# Working Through a Nanobody Interface on a Putative Pterin-4-alpha-carbinolamine Dehydratase

The target is a putative pterin-4-alpha-carbinolamine dehydratase from Bacteria, and the binder is a nanobody.

Target sequence: MEKMKELDNNWIFEENSLKRNFMFEDFNEAFDFMQKIAIEAEKINHHPSWSNTYNKLEIILTTHDTGGISELDFKLAKKIDSIFINK

Starting nanobody sequence: QVQLQESGGGLVQAGGSLRLSCAASGTISSIDISGWYRQAPGKEREFVAAILSNGKLLYADSVKGRFTISRDNAKNTVYLQMNSLKPEDTAVYYCAVFVDTEDGNDLDDYWGQGTQVTVSS

Computed backbone of the complex, before any changes:
Amino acid sequence: MEKMKELDNNWIFEENSLKRNFMFEDFNEAFDFMQKIAIEAEKINHHPSWSNTYNKLEIILTTHDTGGISELDFKLAKKIDSIFINK
Amino acid sequence: QVQLQESGGGLVQAGGSLRLSCAASGTISSIDISGWYRQAPGKEREFVAAILSNGKLLYADSVKGRFTISRDNAKNTVYLQMNSLKPEDTAVYYCAVFVDTEDGNDLDDYWGQGTQVTVSS
């Protein structure tokens, strides 16, 4: 299993949010990825704002109550990176 | 395990400056993210700034241009330079580090005890 040493460089910090775009071969791959994220999001009770169109997925992480990046946003971003690299 | 020691808080007049320090000790080789959060009375703890292991810097919009996060790797210390302070910056400031888990799939968070910053008008 590959170790992640840092957040992926494709996470962009914008509008007090962490944002990353993903592209897959087809809808099934995009949806499978989202399902794995959903499992982790439920475990920590912290959920992404995301949109999916066919093989494209945009993920936005932020915590509205704090107006920015909470610890949960960093933790979820790390899990998303790990799921992506190990898909 | 990581232990964090914060210093540099205090009372300052509006428009003034303070520099916070956070010294990390223990098992520090896997620190991925170091950052600062703050909590004002009656409010939720909020993000202030972070520095990633690759040097990338993140700032909350409310402090951008006034605060600067930096790191001295030789001392395992993270700093928050706070300039142009406003009464709204009054809070307990917490240092936090996020350490990669052994399997690389998660982050463990460690927090300091907090240092009070009070900005008088």

Residues are numbered sequentially along each chain, so nanobody positions may differ from standard antibody numbering.

The site on the target combines a greasy patch with a good deal of charge. F74 lies on a helix that also presents K75, K78, K79 and S82. Beside it are F13 on a strand and a loop running from K5 to W11. In the starting model, the binder's CDR3 covers the helix: F98 and L107 rest against F74, while D100, D106 and D109 pair with the lysines. CDR1 and CDR2 face the loop and the strand.

Every structure here is a computed model, and every verdict on binding is a prediction derived from a modelled interface, not a measurement. Each trial changes the working design, which is replaced only when a variant is predicted to bind better.

## Trial 1: L107->A

Problem: L107 sits in CDR3 of the binder. How does the mutation L107->A look for binding?

Solution: Poor; predicted binding deteriorates sharply, and the starting design stays the working design. L107 lies against F74, K75 and K78 of the target. The model finds no reliable placement for the alanine variant. A likely reason is that alanine is too small to fill the space leucine occupies over F74.

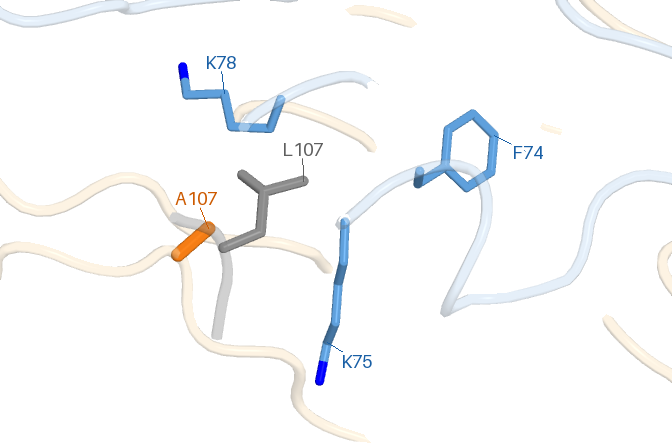
L107->A laid onto the earlier design's pose near target residues F74, K75 and K78, with the old side chain gray, the new one orange and the target blue. Here and below, any dashes link polar atoms that lie close in one sampled model; the description keeps to bonds found in a majority of the models.

## Trial 2: L52->F + L107->A + D109->L

Problem: This trial joins a CDR2 mutation, L52->F, to two in CDR3, L107->A and D109->L. Is the combination expected to be affinity-enhancing or affinity-reducing?

Solution: Expected to be strongly reducing, so the working design is unchanged. L52 touches L7 of the target, L107 covers F74, and D109 forms a salt bridge with K75. Leucine at 109 cannot form that salt bridge, which may contribute. L107->A already looks harmful alone, however, so the effects of the other two remain unknown.

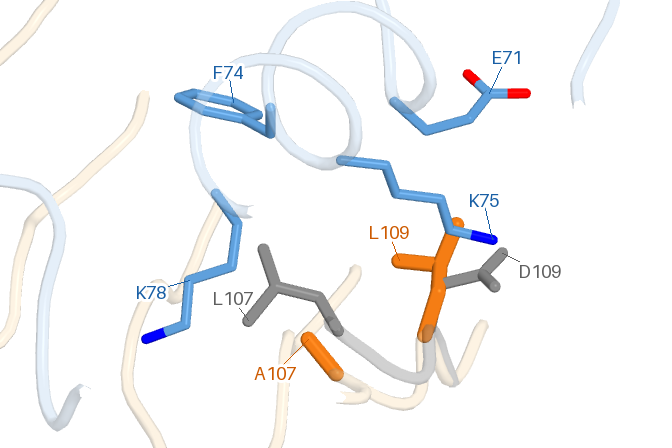
L107->A and D109->L laid onto the earlier design's pose near target residues E71, F74, K75 and K78.

## Trial 3: F98->V

Problem: F98 is an aromatic residue in CDR3. Should F98->V be avoided?

Solution: Yes, predicted binding drops by a large margin, and the working design stays as it is. F98 rests against E71 and F74 on the target helix. Valine is also hydrophobic, but it is smaller and not aromatic, so it probably covers F74 less well. With no dependable pose for the variant, its actual contacts are unknown.

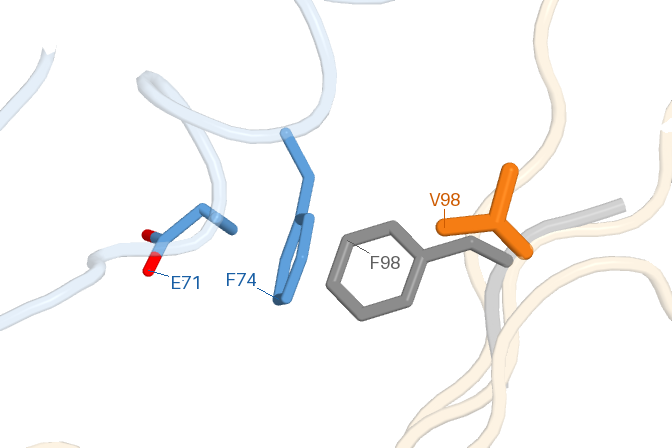
F98->V laid onto the earlier design's pose near target residues E71 and F74.

## Trial 4: L52->R + L58->F + Y59->D

Problem: Three CDR2 mutations arrive together: L52->R, L58->F and Y59->D. Could you please describe how this variant fares against the target compared with the running best?

Solution: It is predicted to fare better, and it becomes the working design. R52 keeps the contact with L7 and adds a salt bridge with E6, plus hydrogen bonds to N9 and the backbone of L7. F58 still covers F13 and F74 and now reaches L18. Position 59 only grazes the target before and after. Arginine's charge and polarity suit this loop, but the trial cannot divide the credit.

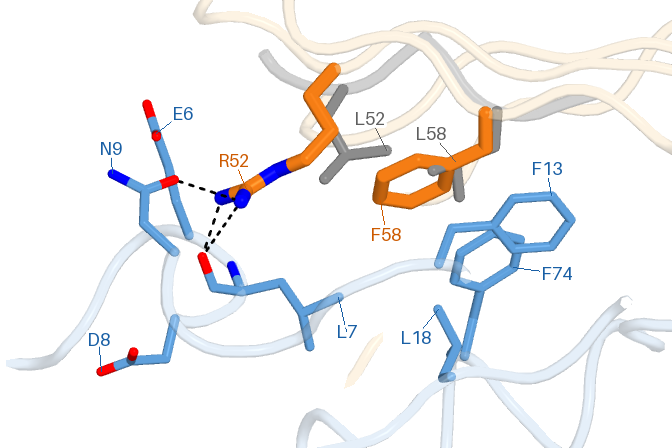
L52->R and L58->F near target residues E6, L7, N9, F13 and F74.

## Trial 5: R52->Y

Problem: R52 now sits in CDR2 of the working design. Would R52->Y strengthen how the binder grips the target?

Solution: No, it is predicted to weaken the grip severely, so R52 stays. Tyrosine still touches L7, but the salt bridge with E6 and the hydrogen bonds to N9 and the L7 backbone disappear. F47 and A50 of the binder gain contact with F74, evidently without making up the difference. The likeliest reason is the loss of arginine's positive charge beside E6.

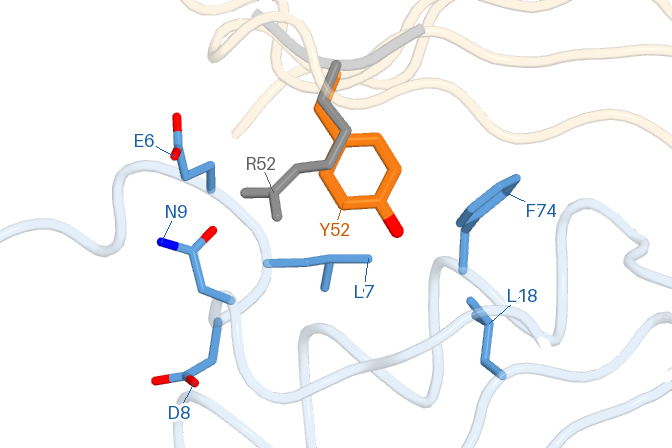
R52->Y near target residues E6, L7, D8 and N9.

## Trial 6: D59->G + D100->A + N105->D

Problem: One CDR2 mutation, D59->G, is combined with two in CDR3, D100->A and N105->D. Is this variant a stronger binder?

Solution: No, it is predicted to be a much weaker binder, and the working design is kept. D100 touches K5 and forms a salt bridge with K78, N105 rests on S82, and D59 merely brushes F13. Alanine at 100 has no charge to offer K78, a plausible source of harm. The mutations are not separated, though, and the variant has no trustworthy pose.

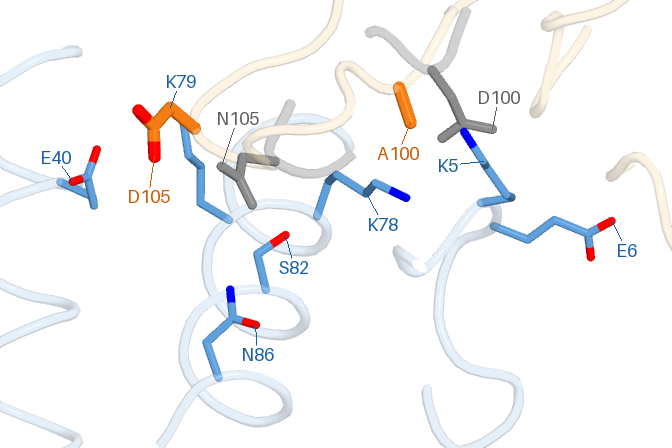
D100->A and N105->D laid onto the earlier design's pose near target residues K5, K78, K79 and S82.

## Trial 7: I33->P

Problem: I33 belongs to CDR1. How does I33->P look for binding?

Solution: Poor; binding is predicted to deteriorate greatly, and I33 remains in the working design. Isoleucine sits against F74 of the target. Proline is smaller and stiffens the backbone, so it may disturb both that contact and the shape of the loop. The model does not settle on a pose that would show which matters more.

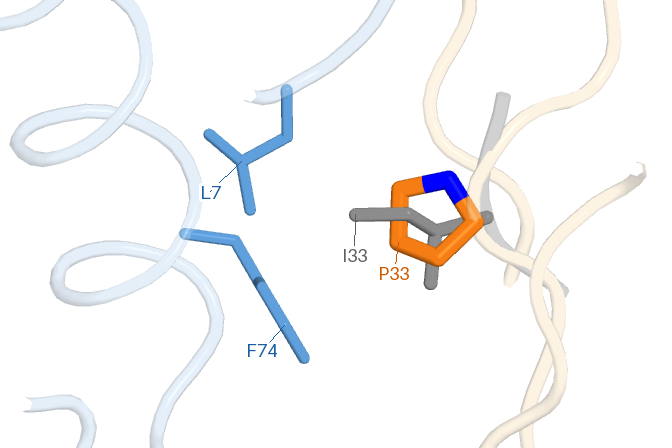
I33->P laid onto the earlier design's pose near target residues L7 and F74.

## Trial 8: N105->Y

Problem: N105 is a polar CDR3 residue. Is N105->Y expected to be affinity-enhancing or affinity-reducing?

Solution: Expected to be reducing, and heavily so; the working design does not change. N105 rests against S82, a small polar residue on the target helix. Tyrosine is far bulkier and may not fit in the space asparagine uses. That is an inference, since the variant's own placement is uncertain.

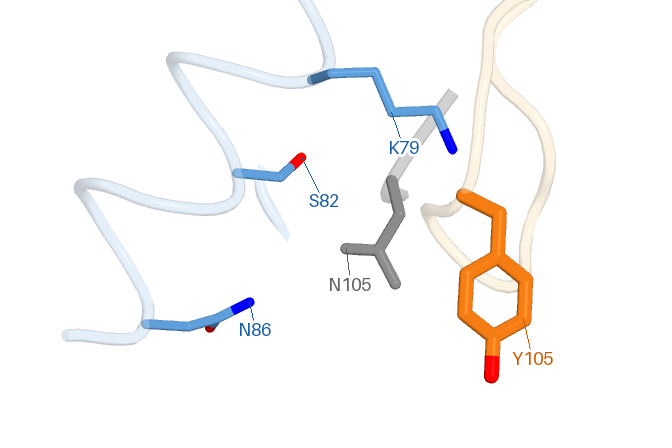
N105->Y laid onto the earlier design's pose near target residues K79, S82 and N86.

## Trial 9: K56->Q

Problem: K56 is a charged CDR2 residue facing the target's loop. Should K56->Q be avoided?

Solution: No, it is predicted to boost binding, and the variant becomes the working design. Lysine's side chain hydrogen-bonds to the backbone of N9 and W11; glutamine keeps only the W11 bond. F47 gains a backbone hydrogen bond with T66 and contact with G68, while the R52 salt bridge with E6 is lost. Glutamine may suit the spot because it is polar without carrying a charge, though the mixed contacts do not fully explain the gain.

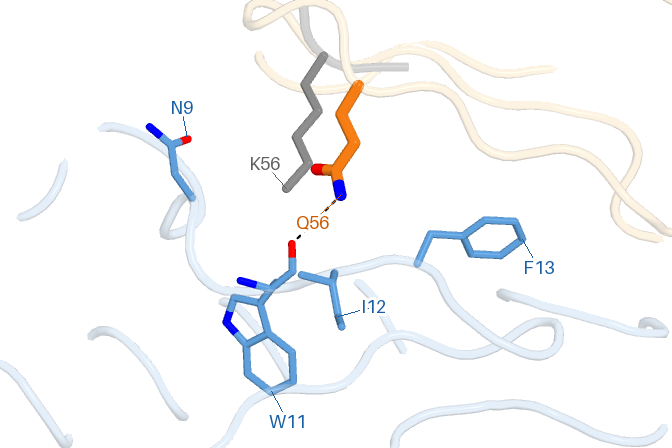
K56->Q near target residues N9, W11, I12 and F13.

## Trial 10: D32->Y

Problem: D32 lies in CDR1. Could you please describe how the D32->Y variant fares against the target compared with the running best?

Solution: It is predicted to fare far worse, so D32 stays. The aspartate has an awkward neighbour in E6, which carries the same charge, yet it also hydrogen-bonds to the backbone of L7. Removing the charge clash evidently does not pay here. Tyrosine's bulk may be hard to fit, but no clear pose confirms it.

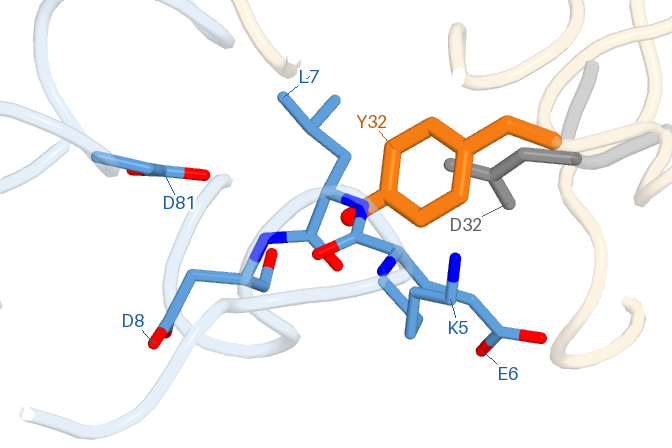
D32->Y laid onto the earlier design's pose near target residues K5, E6, L7 and D8.

## Trial 11: G104->V

Problem: G104 is a glycine in CDR3. Would G104->V strengthen how the binder grips the target?

Solution: No, it is predicted to weaken the grip greatly, and the working design carries on. Glycine only skims M4, K78 and S82; valine skims K3, K78 and S82. Meanwhile N105 loses its contact with S82, although D61 gains contact with N16. The added side chain may crowd the loop, but these modest changes do not fully account for so large a drop.

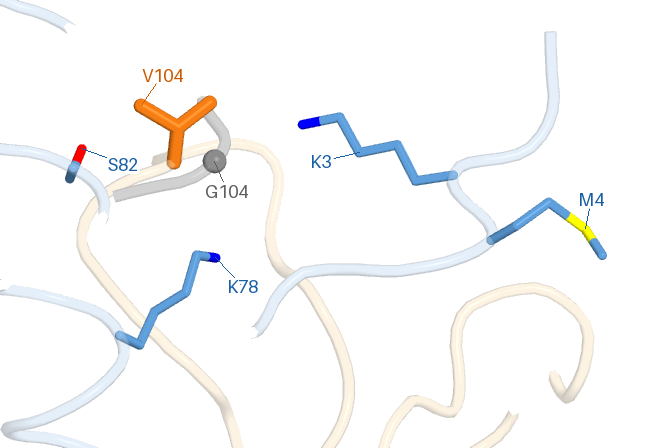
G104->V near target residues K3, M4, K78 and S82.

## Trial 12: Q56->R + D100->N + G104->L

Problem: Q56->R in CDR2 is paired with D100->N and G104->L in CDR3. Is this variant a stronger binder?

Solution: No, it is predicted to be a far weaker binder, and the working design stands. Q56 hydrogen-bonds to the backbone of W11, and D100 forms a salt bridge with K78. Asparagine is uncharged and cannot keep that salt bridge, a possible reason for the loss. The combination hides each mutation's share, and the new contacts are not resolved.

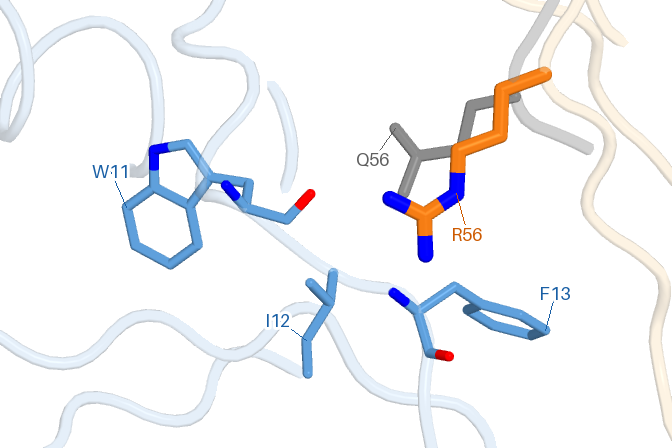
Q56->R laid onto the earlier design's pose near target residues W11, I12 and F13.

## Trial 13: I33->F + D59->N + D103->P

Problem: This trial touches every CDR, with I33->F in CDR1, D59->N in CDR2 and D103->P in CDR3. How does it look for binding?

Solution: Poor; binding is predicted to deteriorate strongly, and the working design is retained. I33 is the only one of these residues with a firm contact, against F74; D59 and D103 lie at the margins. Phenylalanine may be too large for isoleucine's place, but the proline could equally disturb CDR3. The trial cannot say which is to blame.

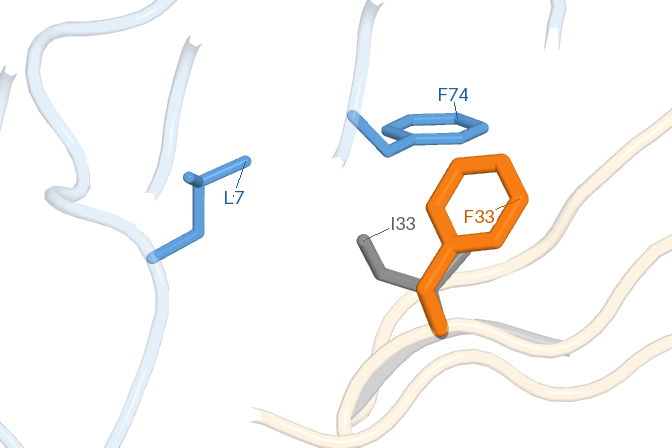
I33->F laid onto the earlier design's pose near target residues L7 and F74.

## Trial 14: R52->P + L57->Y + L107->F

Problem: Two CDR2 mutations, R52->P and L57->Y, come with L107->F in CDR3. Is the combination expected to be affinity-enhancing or affinity-reducing?

Solution: Expected to be reducing, by a plain margin, so the working design is unchanged. F107 keeps leucine's contacts with F74, K75 and K78 and adds L7. P52, however, loses arginine's hydrogen bonds to the backbone of L7 and D8, and Y57 has no steady contact. Losing arginine's polar side chain is the likely cost, though no single mutation is isolated.

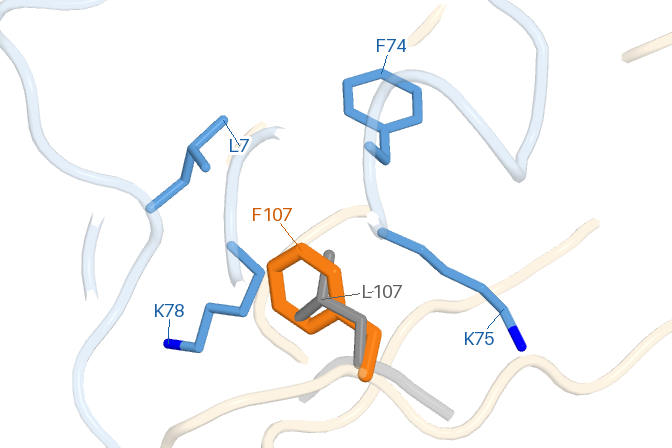
L107->F near target residues L7, F74, K75 and K78.

## Trial 15: Q56->A

Problem: Q56 is the CDR2 glutamine of the working design. Should Q56->A be avoided?

Solution: Yes, predicted binding drops steeply, and Q56 stays. Glutamine's side chain hydrogen-bonds to the backbone of W11 on the target loop. Alanine has no polar group with which to replace that bond, the simplest explanation for the loss. The model offers no settled pose for the variant.

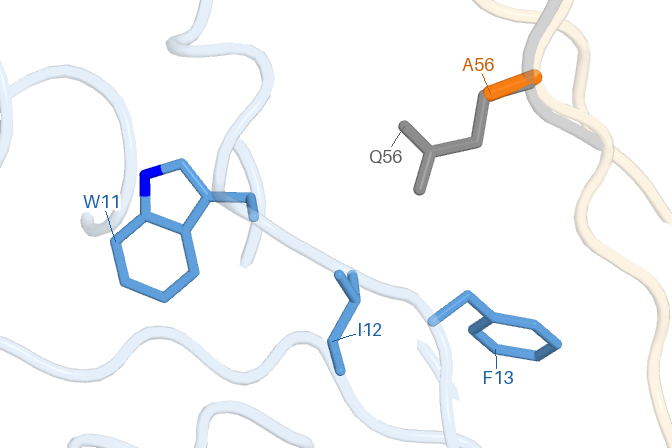
Q56->A laid onto the earlier design's pose near target residues W11, I12 and F13.

## Trial 16: R52->F + N54->Y + D59->Y

Problem: Three aromatic residues enter CDR2 through R52->F, N54->Y and D59->Y. Could you please describe how this variant fares against the target compared with the running best?

Solution: It is predicted to fare much worse, and the working design holds. R52 hydrogen-bonds to the backbone of L7 and D8, and N54 hydrogen-bonds to N9. Phenylalanine cannot form hydrogen bonds through its side chain, so the polar hold on the loop probably suffers. How much each mutation contributes is not known.

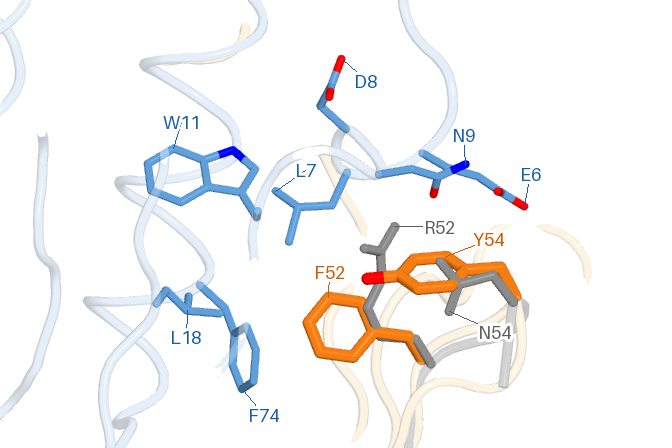
R52->F and N54->Y laid onto the earlier design's pose near target residues L7, D8, N9 and W11.

## Trial 17: F58->M

Problem: F58 is the CDR2 residue facing the target's greasy patch. Would F58->M strengthen how the binder grips the target?

Solution: Yes, it is predicted to strengthen binding by a large margin, and the variant becomes the working design. F58 covers F13 and L18; M58 covers F13 and F74. Nearby, F47 gains contact with T66, and R52 hydrogen-bonds to the backbone of W11. Methionine's flexible, unbranched side chain may settle between the aromatic rings more easily than a rigid ring does.

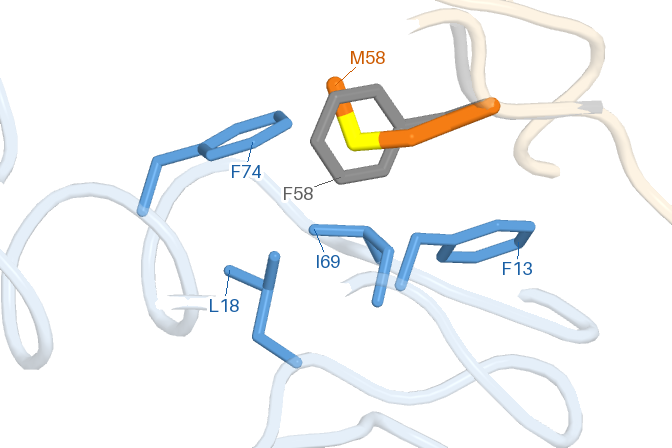
F58->M near target residues F13, L18, I69 and F74.

## Trial 18: D59->S

Problem: D59 is at the edge of CDR2. Is the D59->S variant a stronger binder?

Solution: No, it is predicted to bind about as well, so the working design keeps D59. Aspartate and serine both only graze F13 and N16, and F47 picks up a contact with F13. With so little contact at this position, it is unsurprising that swapping one small polar residue for another changes little.

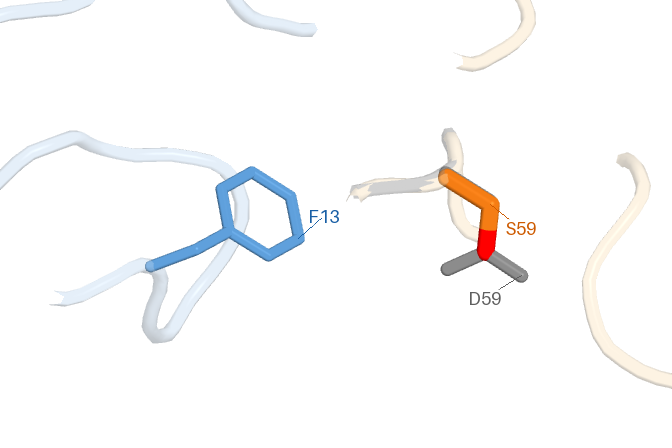
D59->S near target residue F13.

## Trial 19: M58->L

Problem: M58 is the methionine now in CDR2. How does M58->L look for binding?

Solution: Poor; predicted binding deteriorates badly, and M58 stays. Leucine still touches F13 and picks up N16 and I69, but it loses F74. Both residues are hydrophobic, so greasiness alone is not enough. Leucine's shorter, branched side chain probably cannot cover F13 and F74 together as methionine does.

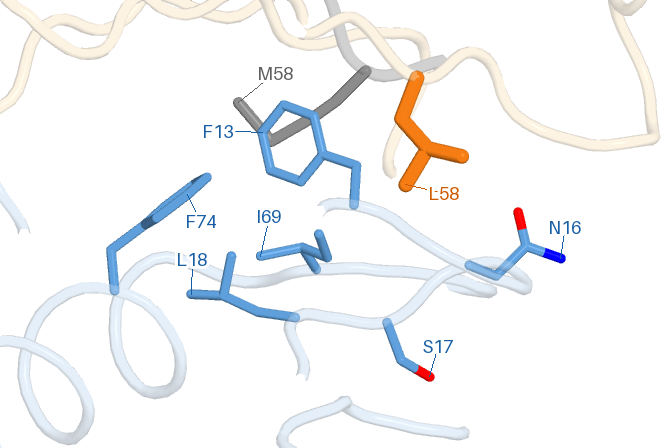
M58->L near target residues F13, N16, I69 and F74.

## The Final Design

The best design overall is the one carrying L52->R, K56->Q, L58->M and Y59->D relative to the start. It is predicted to bind far better than the starting nanobody, with a confidently modelled interface.

Final nanobody sequence: QVQLQESGGGLVQAGGSLRLSCAASGTISSIDISGWYRQAPGKEREFVAAIRSNGQLMDADSVKGRFTISRDNAKNTVYLQMNSLKPEDTAVYYCAVFVDTEDGNDLDDYWGQGTQVTVSS

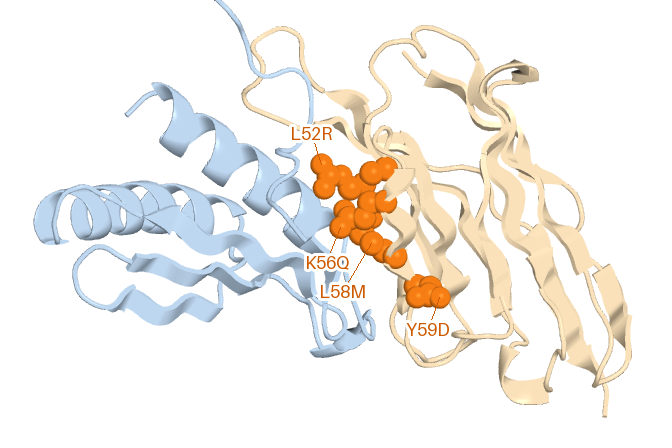
The whole final complex, with the target pale blue, the binder pale orange and the side chains that differ from the start shown as orange spheres.

## What This Target Wants From a Binder

The predictions favor a hydrophobic core around the target's F74 and F13, built from I33, M58, F98 and L107. Shape matters as much as greasiness: alanine at 107, valine at 98, proline at 33 and leucine at 58 all look costly. Phenylalanine at 33 or 107 was tried only within losing combinations, so its own effect is open.

Around that core, polar side chains hold the target's loop. Position 52 favors arginine; tyrosine looks much worse, and proline and phenylalanine appear only in losing groups. Position 56 favors glutamine over lysine and alanine, with arginine untested alone. D32 is worth keeping despite its closeness to E6, at least against tyrosine.

On the helix, D100, D106 and D109 are matched to K78, K79 and K75. Keeping these acids is sensible, but the evidence is indirect: 100 and 109 changed only in combinations, and 106 never did. N105 suits S82 and should not become tyrosine, while G104 should not become valine. Position 59 is more forgiving, accepting aspartate or serine about equally.

The predictions therefore advise against shrinking the core, placing bulk at tight CDR3 positions, or trading the polar grip on the loop for aromatic surface.